# Designing a minibinder against an Actinomycetes thioesterase

The target was a thioesterase from Actinomycetes.

Target sequence: MSDLPSFDDVSALPAQFDETVQPDQIDENGHMNIRHYFGFASWAVWKATEAAGVDQAYIDERGMSFFTVEQHLRYYGELRLGERFTVHSRLLERSGRAVHAMAFVLDQEREQLASTFELVYVHVDMAERKAVPIPEDVAKALDADIADHDALGWAAPVCGAMGVRR

Starting binder sequence: SIFERFVDEFGIEVLEEYLDLDPDIVEKVLKKYGISEDDDVTEFVLFTDKNGNEWAFVVVDRPGFPTFIVILLN

Modelled complex:
């Protein structure tokens, strides 16, 4: 198991979300329901992918998108009603057709890493439902983000079982 | 079950859930993620979606907090 990044390490990434736990997000125990961790983490990575040019217009006009094929979610702490949290993401690596990424949920009240969400997603042709190469313009944008994230000087706590083929 | 909540919340259209788990598939997935007999696998679901994709959904109750794995098999 890789060492976990510190709160400060993750805080250096731009926050994709900066939210307060709402009443409709808590479970019967008074803590944020697991599905909202999935939702925010998935959406944070999707925002990074949209920034690389894979938005609704890309889907509508070019007929391609990303399809998540592997997910590994780990919890380290609970979020309670009214507590502030932020969600951050890193793009880790890509192949010609796939991206390996991680999202991080930070508990701003306790200043700790609450969750990691590791995923692999594949570029697909929507009509044929087959993996297809990432176009050069999107690949260039993804590579720029990956390079920026590699420069952070800390390792993402990958599970060791997932990734992309080079 | 956690699987039922997962499919409901994310709008996944399950075509078929397999009652008899293929032991070779189970072993392959558990080995890939380093899931041992010391880990408590609380759910293991093999299913197909409406598009014919085959998936494994796994919940592992490890010391501390649970781990969730969703993996495309084919």
């Amino acid at each position: 198991m890789s060492d976990l990044p510190s709160f400060d390490d993750v805080s250096a990434l731009p926050a994709q979300f900066d939210e307060t736990v709402q009443p409709d997000q808590i479970d019967e125990n008074g803590h944020m329901n697991i599905r909202h961790y999935f939702g925010f983490a998935s959406w944070a990575v999707w925002k990074a992918t949209e920034a690389a040019g894979v938005d609704q217009a890309y889907i509508d006009e070019r007929g391609m998108s990303f399809f998540t094929v592997e997910q590994h979610l780990r919890y380290y702490g609970e979020l309670r009603l009214g507590e502030r949290f932020t969600v951050h993401s890193r793009l880790l690596e890509r192949s010609g057709r796939a991206v390996h990424a991680m999202a991080f949920v930070l508990d701003q009240e306790r200043e700790q890493l609450a969750s990691t969400f590791e995923l692999v997603y594949v570029h697909v042709d929507m009509a044929e439902r087959k993996a297809v190469p990432i176009p050069e313009d999107v690949a260039k944008a993804l590579d720029a983000d990956i390079a920026d994230h590699d420069a952070l000087g800390w390792a993402a706590p990958v599970c060791g079982a997932m990734g992309v083929r080079r | 079950s956690i699987f039922e909540r997962f499919v409901d919340e994310f709008g996944i259209e399950v075509l078929e859930e397999y009652l008899d788990l293929d032991p070779d598939i189970v072993e392959k997935v558990l080995k890939k993620y380093g899931i041992s007999e010391d880990d408590d696998v609380t759910e293991f679901v093999l299913f197909t979606d409406k598009n014919g994709n085959e998936w494994a959904f796994v919940v592992v109750d490890r010391p501390g907090f649970p781990t969730f794995i969703v993996i495309l098999l084919n």

All structures and binding outcomes described here were computed, and none was measured.

## Helix 1 and strands 3 and 4

The first design changed the binder's helix 1, and the bottom line on E9->W was poorer predicted binding. A large aromatic ring replaced an acidic side chain. Neither this design nor the starting binder could be placed reliably on the target, so no contact explained the result. The starting sequence remained the working design, the one on which the next change was made.

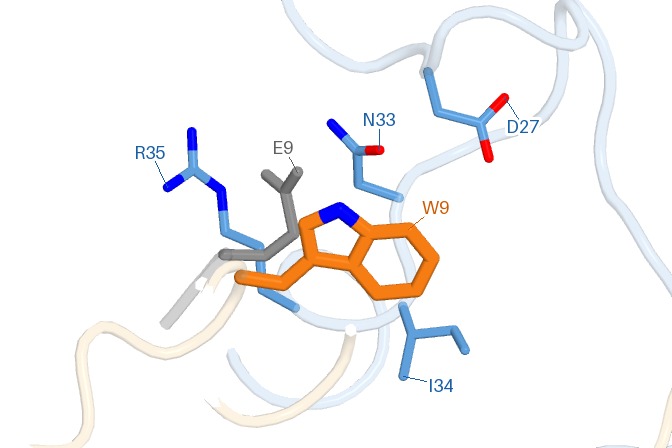
E9->W near target D27, N33, I34 and R35, with the old binder laid onto the new pose, the old side chain gray, the new one orange and target residues blue. In every panel, a dashed line is a polar contact in that particular model; some don't hold up in repeat predictions, and the text doesn't count them.

With W55->V in strand 3 and F68->W in strand 4 tried together, modelled binding dropped. One side chain shrank and the other grew. The binder's placement stayed uncertain, and the loss could not be assigned to either change. Neither was kept.

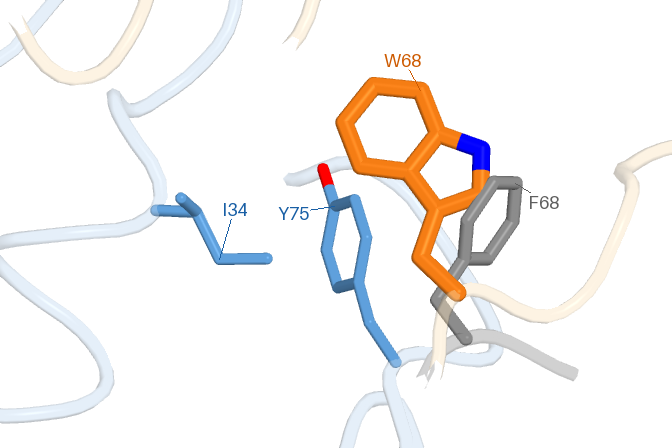
F68->W near target I34 and Y75, with the old binder laid onto the new pose.

The predicted effect of E9->R on binding was unfavorable. This change reversed the charge at binder position 9, but without a dependable model of the complex, the reason for the loss was unclear. E9 stayed.

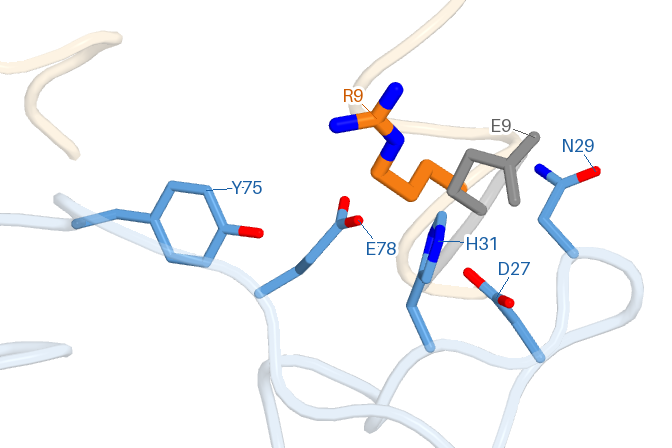
E9->R near target D27, N29, H31, Y75 and E78, with the old binder laid onto the new pose.

I69->G, in strand 4, seemed to hurt binding in the prediction. Glycine generally supports a strand poorly, whereas β-branched isoleucine suits one, so the strand may have been destabilized. There were no trustworthy contacts to examine, and the change was dropped.

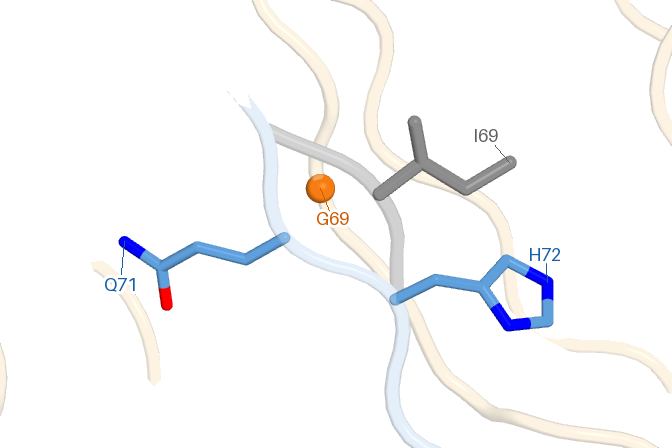
I69->G near target Q71 and H72.

With V70->K on the binder, computed affinity decreased relative to the working design. A long, charged side chain may have fitted badly where a compact hydrophobic one had been, although the binding geometry remained unresolved. V70 was retained.

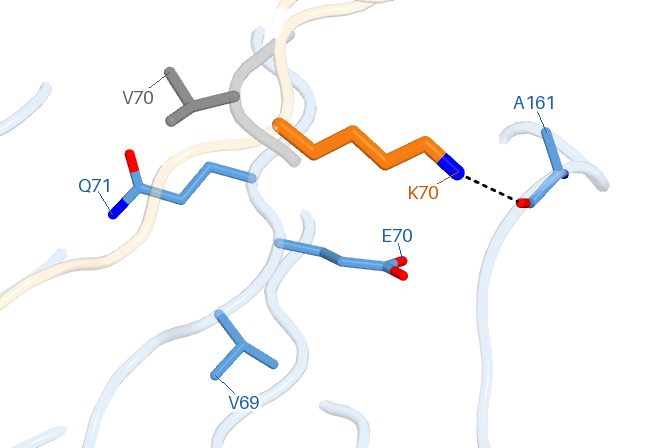
V70->K near target V69, E70, Q71 and A161.

## Strand 4 and the target strand

Set against the working design, the predicted affinity of the F68->I design came out far ahead. With F68 the binder had no reliable placement. With I68 it had one, in which the side chain rested against target I34, F38 and L73, and the backbone formed a hydrogen bond with the backbone of L73.

Such backbone bonds are how strands pair in a sheet. Isoleucine probably suited both the strand conformation and this hydrophobic patch, where the bulkier phenylalanine, and perhaps the earlier tryptophan, fitted less well. This became the working design.

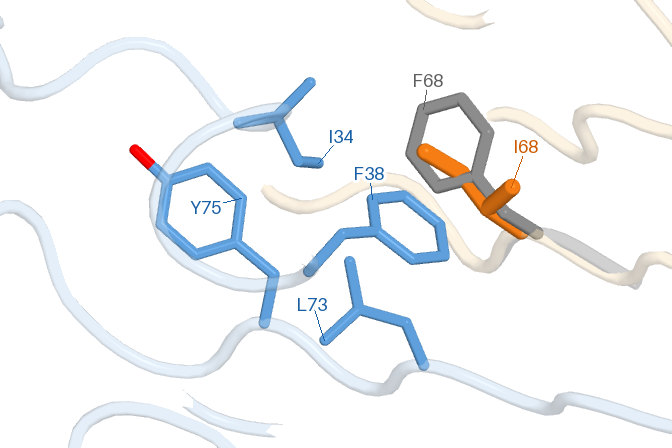
F68->I near target I34, F38, L73 and Y75.

The upshot of F65->V was improved predicted binding. F65 had lain against target Y75, Y76 and G77, whereas V65 met R74 and Y76. Elsewhere, a salt bridge between binder R5 and target E28 disappeared. A smaller, β-branched residue may have settled more easily beside the target strand, outweighing that loss. V65 was carried forward.

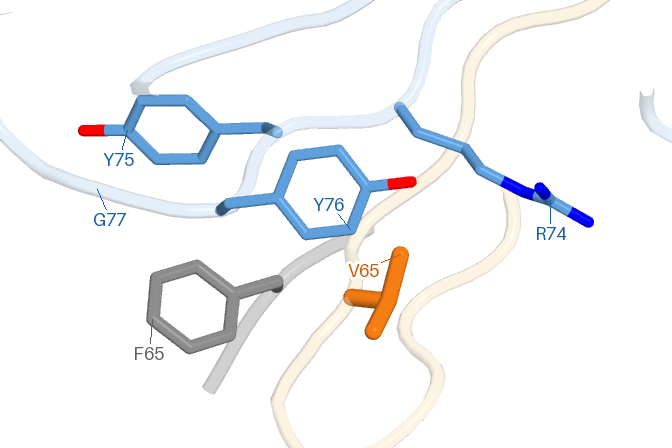
F65->V near target R74, Y75, Y76 and G77.

When V65->E and T67->D were tried together, modelled binding fell. Binder position 65 kept its contact with target Y76 but exchanged R74 for M1. D67 touched target H72, as T67 had, and added a hydrogen bond to it and a salt bridge with target R74. Binder K32 lost its hydrogen bond to the backbone of target A161.

The new polar contacts may not have repaid the cost of stripping water from the carboxylates and replacing two strand-favoring residues. Neither change could be blamed alone, and both were discarded.

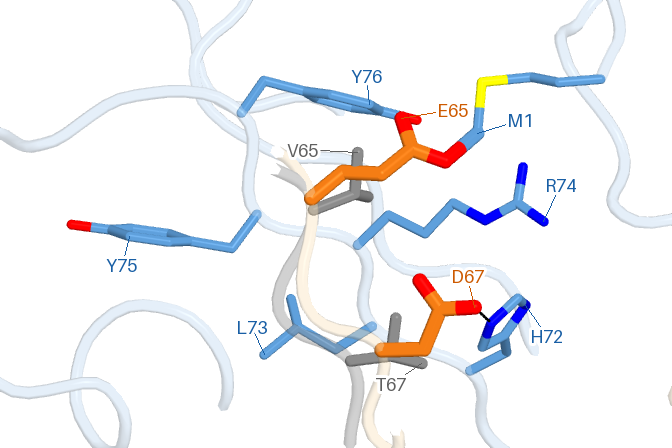
V65->E and T67->D near target M1, H72, L73, R74, Y75 and Y76.

## Helix 1 and the target helix

The computed effect of D8->E on binding was essentially null. The change lengthened the side chain while preserving its charge, and neither residue made a lasting contact with the target. The working design kept D8.

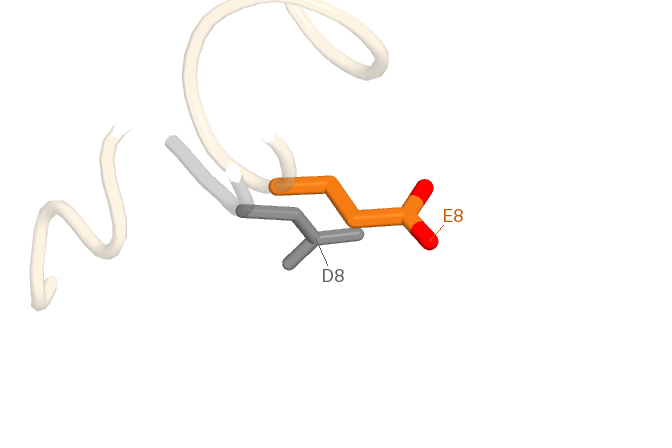
D8->E, with no target residue close enough to be drawn.

Together, R5->D and F6->Y seemed to help predicted binding greatly. Binder R5 had held a positive charge close to target R35, and D5 lay against that arginine with the opposite charge. Y6 preserved the contact of F6 with target F38 and also reached target Q71, forming a hydrogen bond. More of helix 1 engaged as well: binder I2, E9 and F10 gained contacts with target I34, G39 and S42, respectively.

Relief of charge repulsion and the added tyrosine hydroxyl were both plausible causes, but their shares could not be separated. Both changes entered the working design.

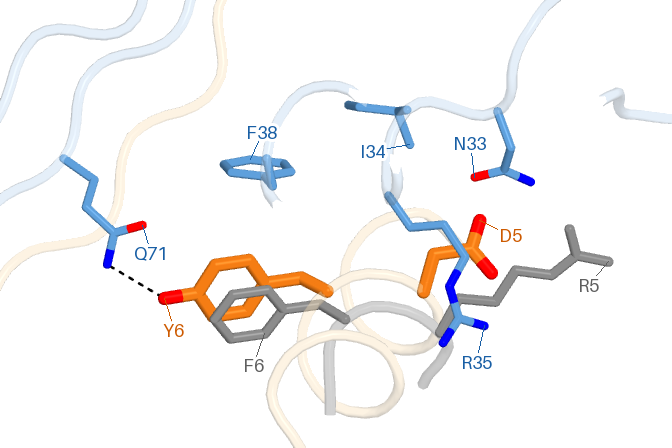
R5->D and F6->Y near target N33, I34, R35, F38 and Q71.

## Along target Q71 to Y75

With T67->E on the binder, predicted affinity roughly matched that of the working design. E67 retained the threonine's contact with target H72, added a hydrogen bond to it and reached target R74. In helix 2, binder Y33 gained a contact with target E70, while binder K32 came to rest against target A161 but lost the hydrogen bond to its backbone. Gains and costs may have cancelled, and T67 stayed.

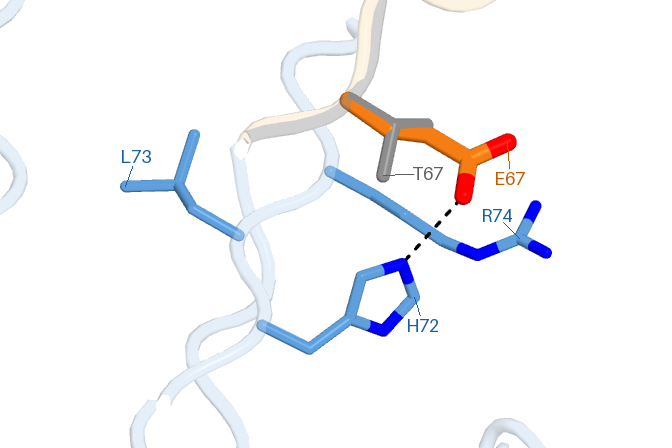
T67->E near target H72, L73 and R74.

Compared with the working design, P66->I came out ahead in computed affinity. Both residues lay against target Y75 and shared a backbone hydrogen bond with it, so the local contacts did not explain the gain. Proline lacks an amide hydrogen and restricts the backbone, and isoleucine may have allowed a more regular strand. Farther away, binder D5 gained a hydrogen bond to target N33. I66 was carried forward.

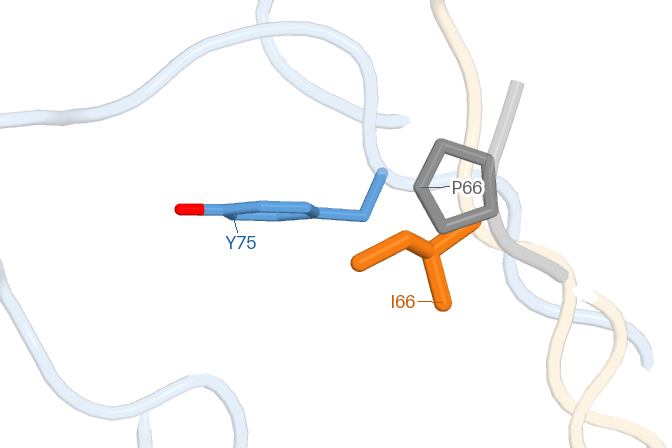
P66->I beside target Y75.

The net result of Y6->F with I66->P was poorer predicted binding. F6 still touched target F38 but lost both the packing and the hydrogen bond with target Q71. Binder position 66 kept its contacts with target Y75. Because proline had already fared worse than isoleucine there, this design did not establish how much the tyrosine hydroxyl mattered. Y6 and I66 both stayed.

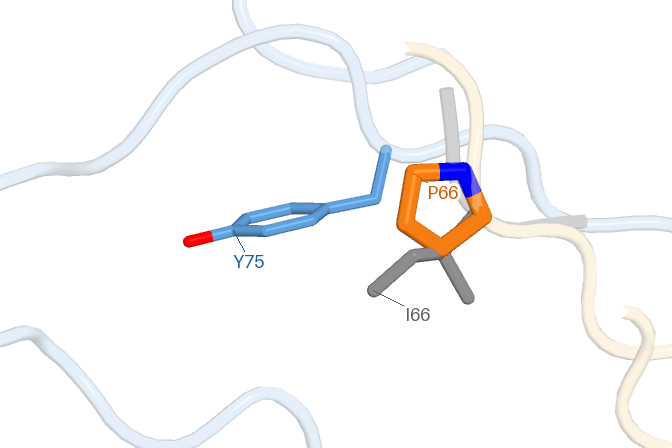
I66->P beside target Y75.

## Helix 1 and the loop at position 51

When D8->I was tried, modelled binding held about steady. Aspartate and isoleucine each only grazed target R35, and binder F10 lost its contact with target G39. Like the earlier glutamate, this suggested that position 8 contributed little to the interface. D8 was retained.

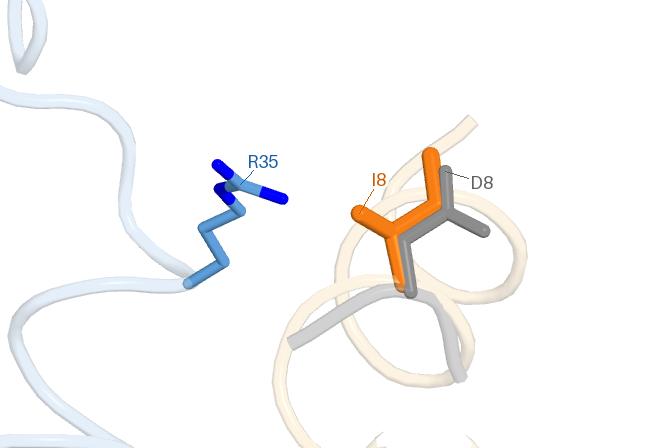
D8->I near target R35.

The predicted effect of F10->Q on binding was close to null. F10 had rested against target F38, G39 and S42, which Q10 merely brushed. Meanwhile, binder D8 gained a contact and a salt bridge with target R35, possibly offsetting the looser packing. The change was not adopted.

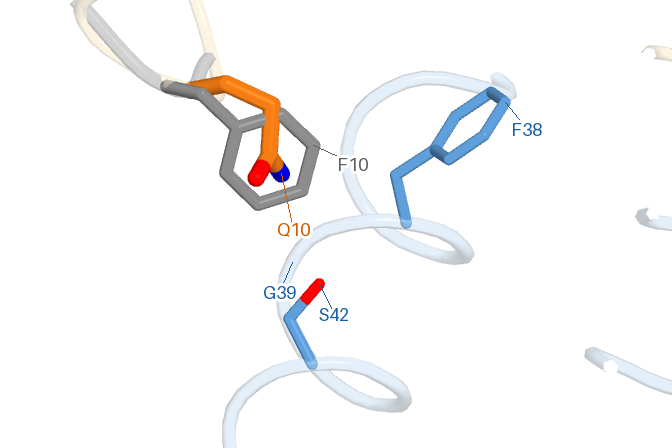
F10->Q near target F38, G39 and S42.

N51->H, in a binder loop, seemed to matter little for predicted binding. Asparagine and histidine both lay against target R129, which suggested that either polar side chain could supply this contact. N51 remained.

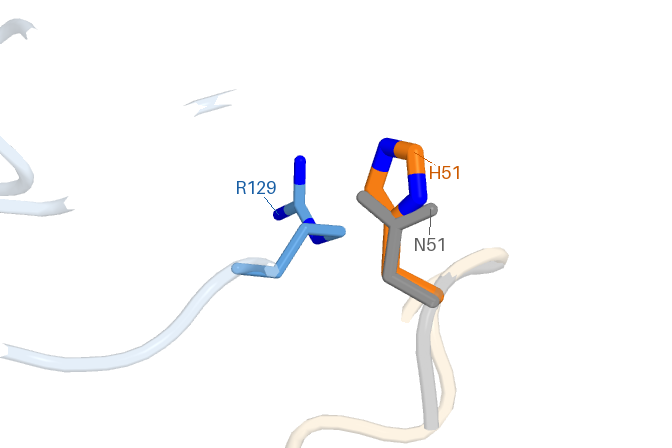
N51->H beside target R129.

With E9->M on the binder, computed affinity was about level with the working design. E9 had touched target R35 and G39 and formed a salt bridge with R35, whereas the uncharged M9 touched target R35 and W43. Binder D5 and D8 each gained a salt bridge with R35, so neighboring acids may have taken over the glutamate's role. E9 was kept.

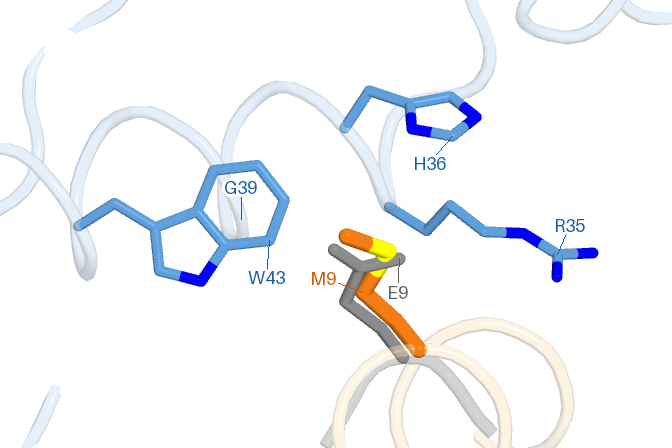
E9->M near target R35, H36, G39 and W43.

## The whole interface

The best design carried R5->D, F6->Y, F65->V, P66->I and F68->I. Its predicted binding was far better than that of the starting binder, and its interface was modelled with confidence.

Final binder sequence: SIFEDYVDEFGIEVLEEYLDLDPDIVEKVLKKYGISEDDDVTEFVLFTDKNGNEWAFVVVDRPGVITIIVILLN

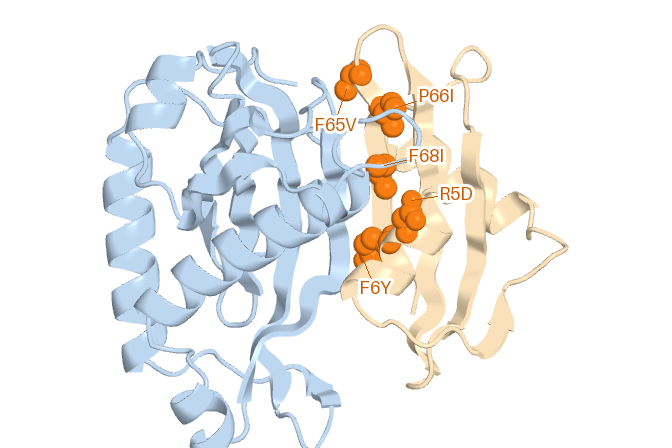
The whole final complex, with the target pale blue, the binder pale orange and the side chains that differ from the start as orange spheres.

The predictions favored a binder whose strand 4 paired with the target strand, with backbone hydrogen bonds from binder I66, I68, V70 and L72 to target Y75, L73, Q71 and V69, respectively. Hydrophobic, β-branched side chains were preferred at binder positions 65, 66 and 68. The largest gain from a single change came from I68, set against target I34, F38 and L73.

On helix 1, the favored combination was aspartate at position 5, beside target N33 and R35, and tyrosine at position 6, reaching target F38 and Q71. Binder K32 and Y33 added polar contacts with target E70, and binder W55 lay against target F67 and V69, although none of these was varied alone. Once the interface had formed, binder positions 8, 9, 10, 51 and 67 tolerated the single changes tried without a clear gain.

The predictions argued against aromatic bulk at binder positions 65 and 68, proline at 66, and acids at 65 and 67 together. Less certainly, they disfavored glycine at 69, lysine at 70 and a positive charge facing target R35. Along the paired strand, they favored compact, strand-forming side chains over added charged contacts.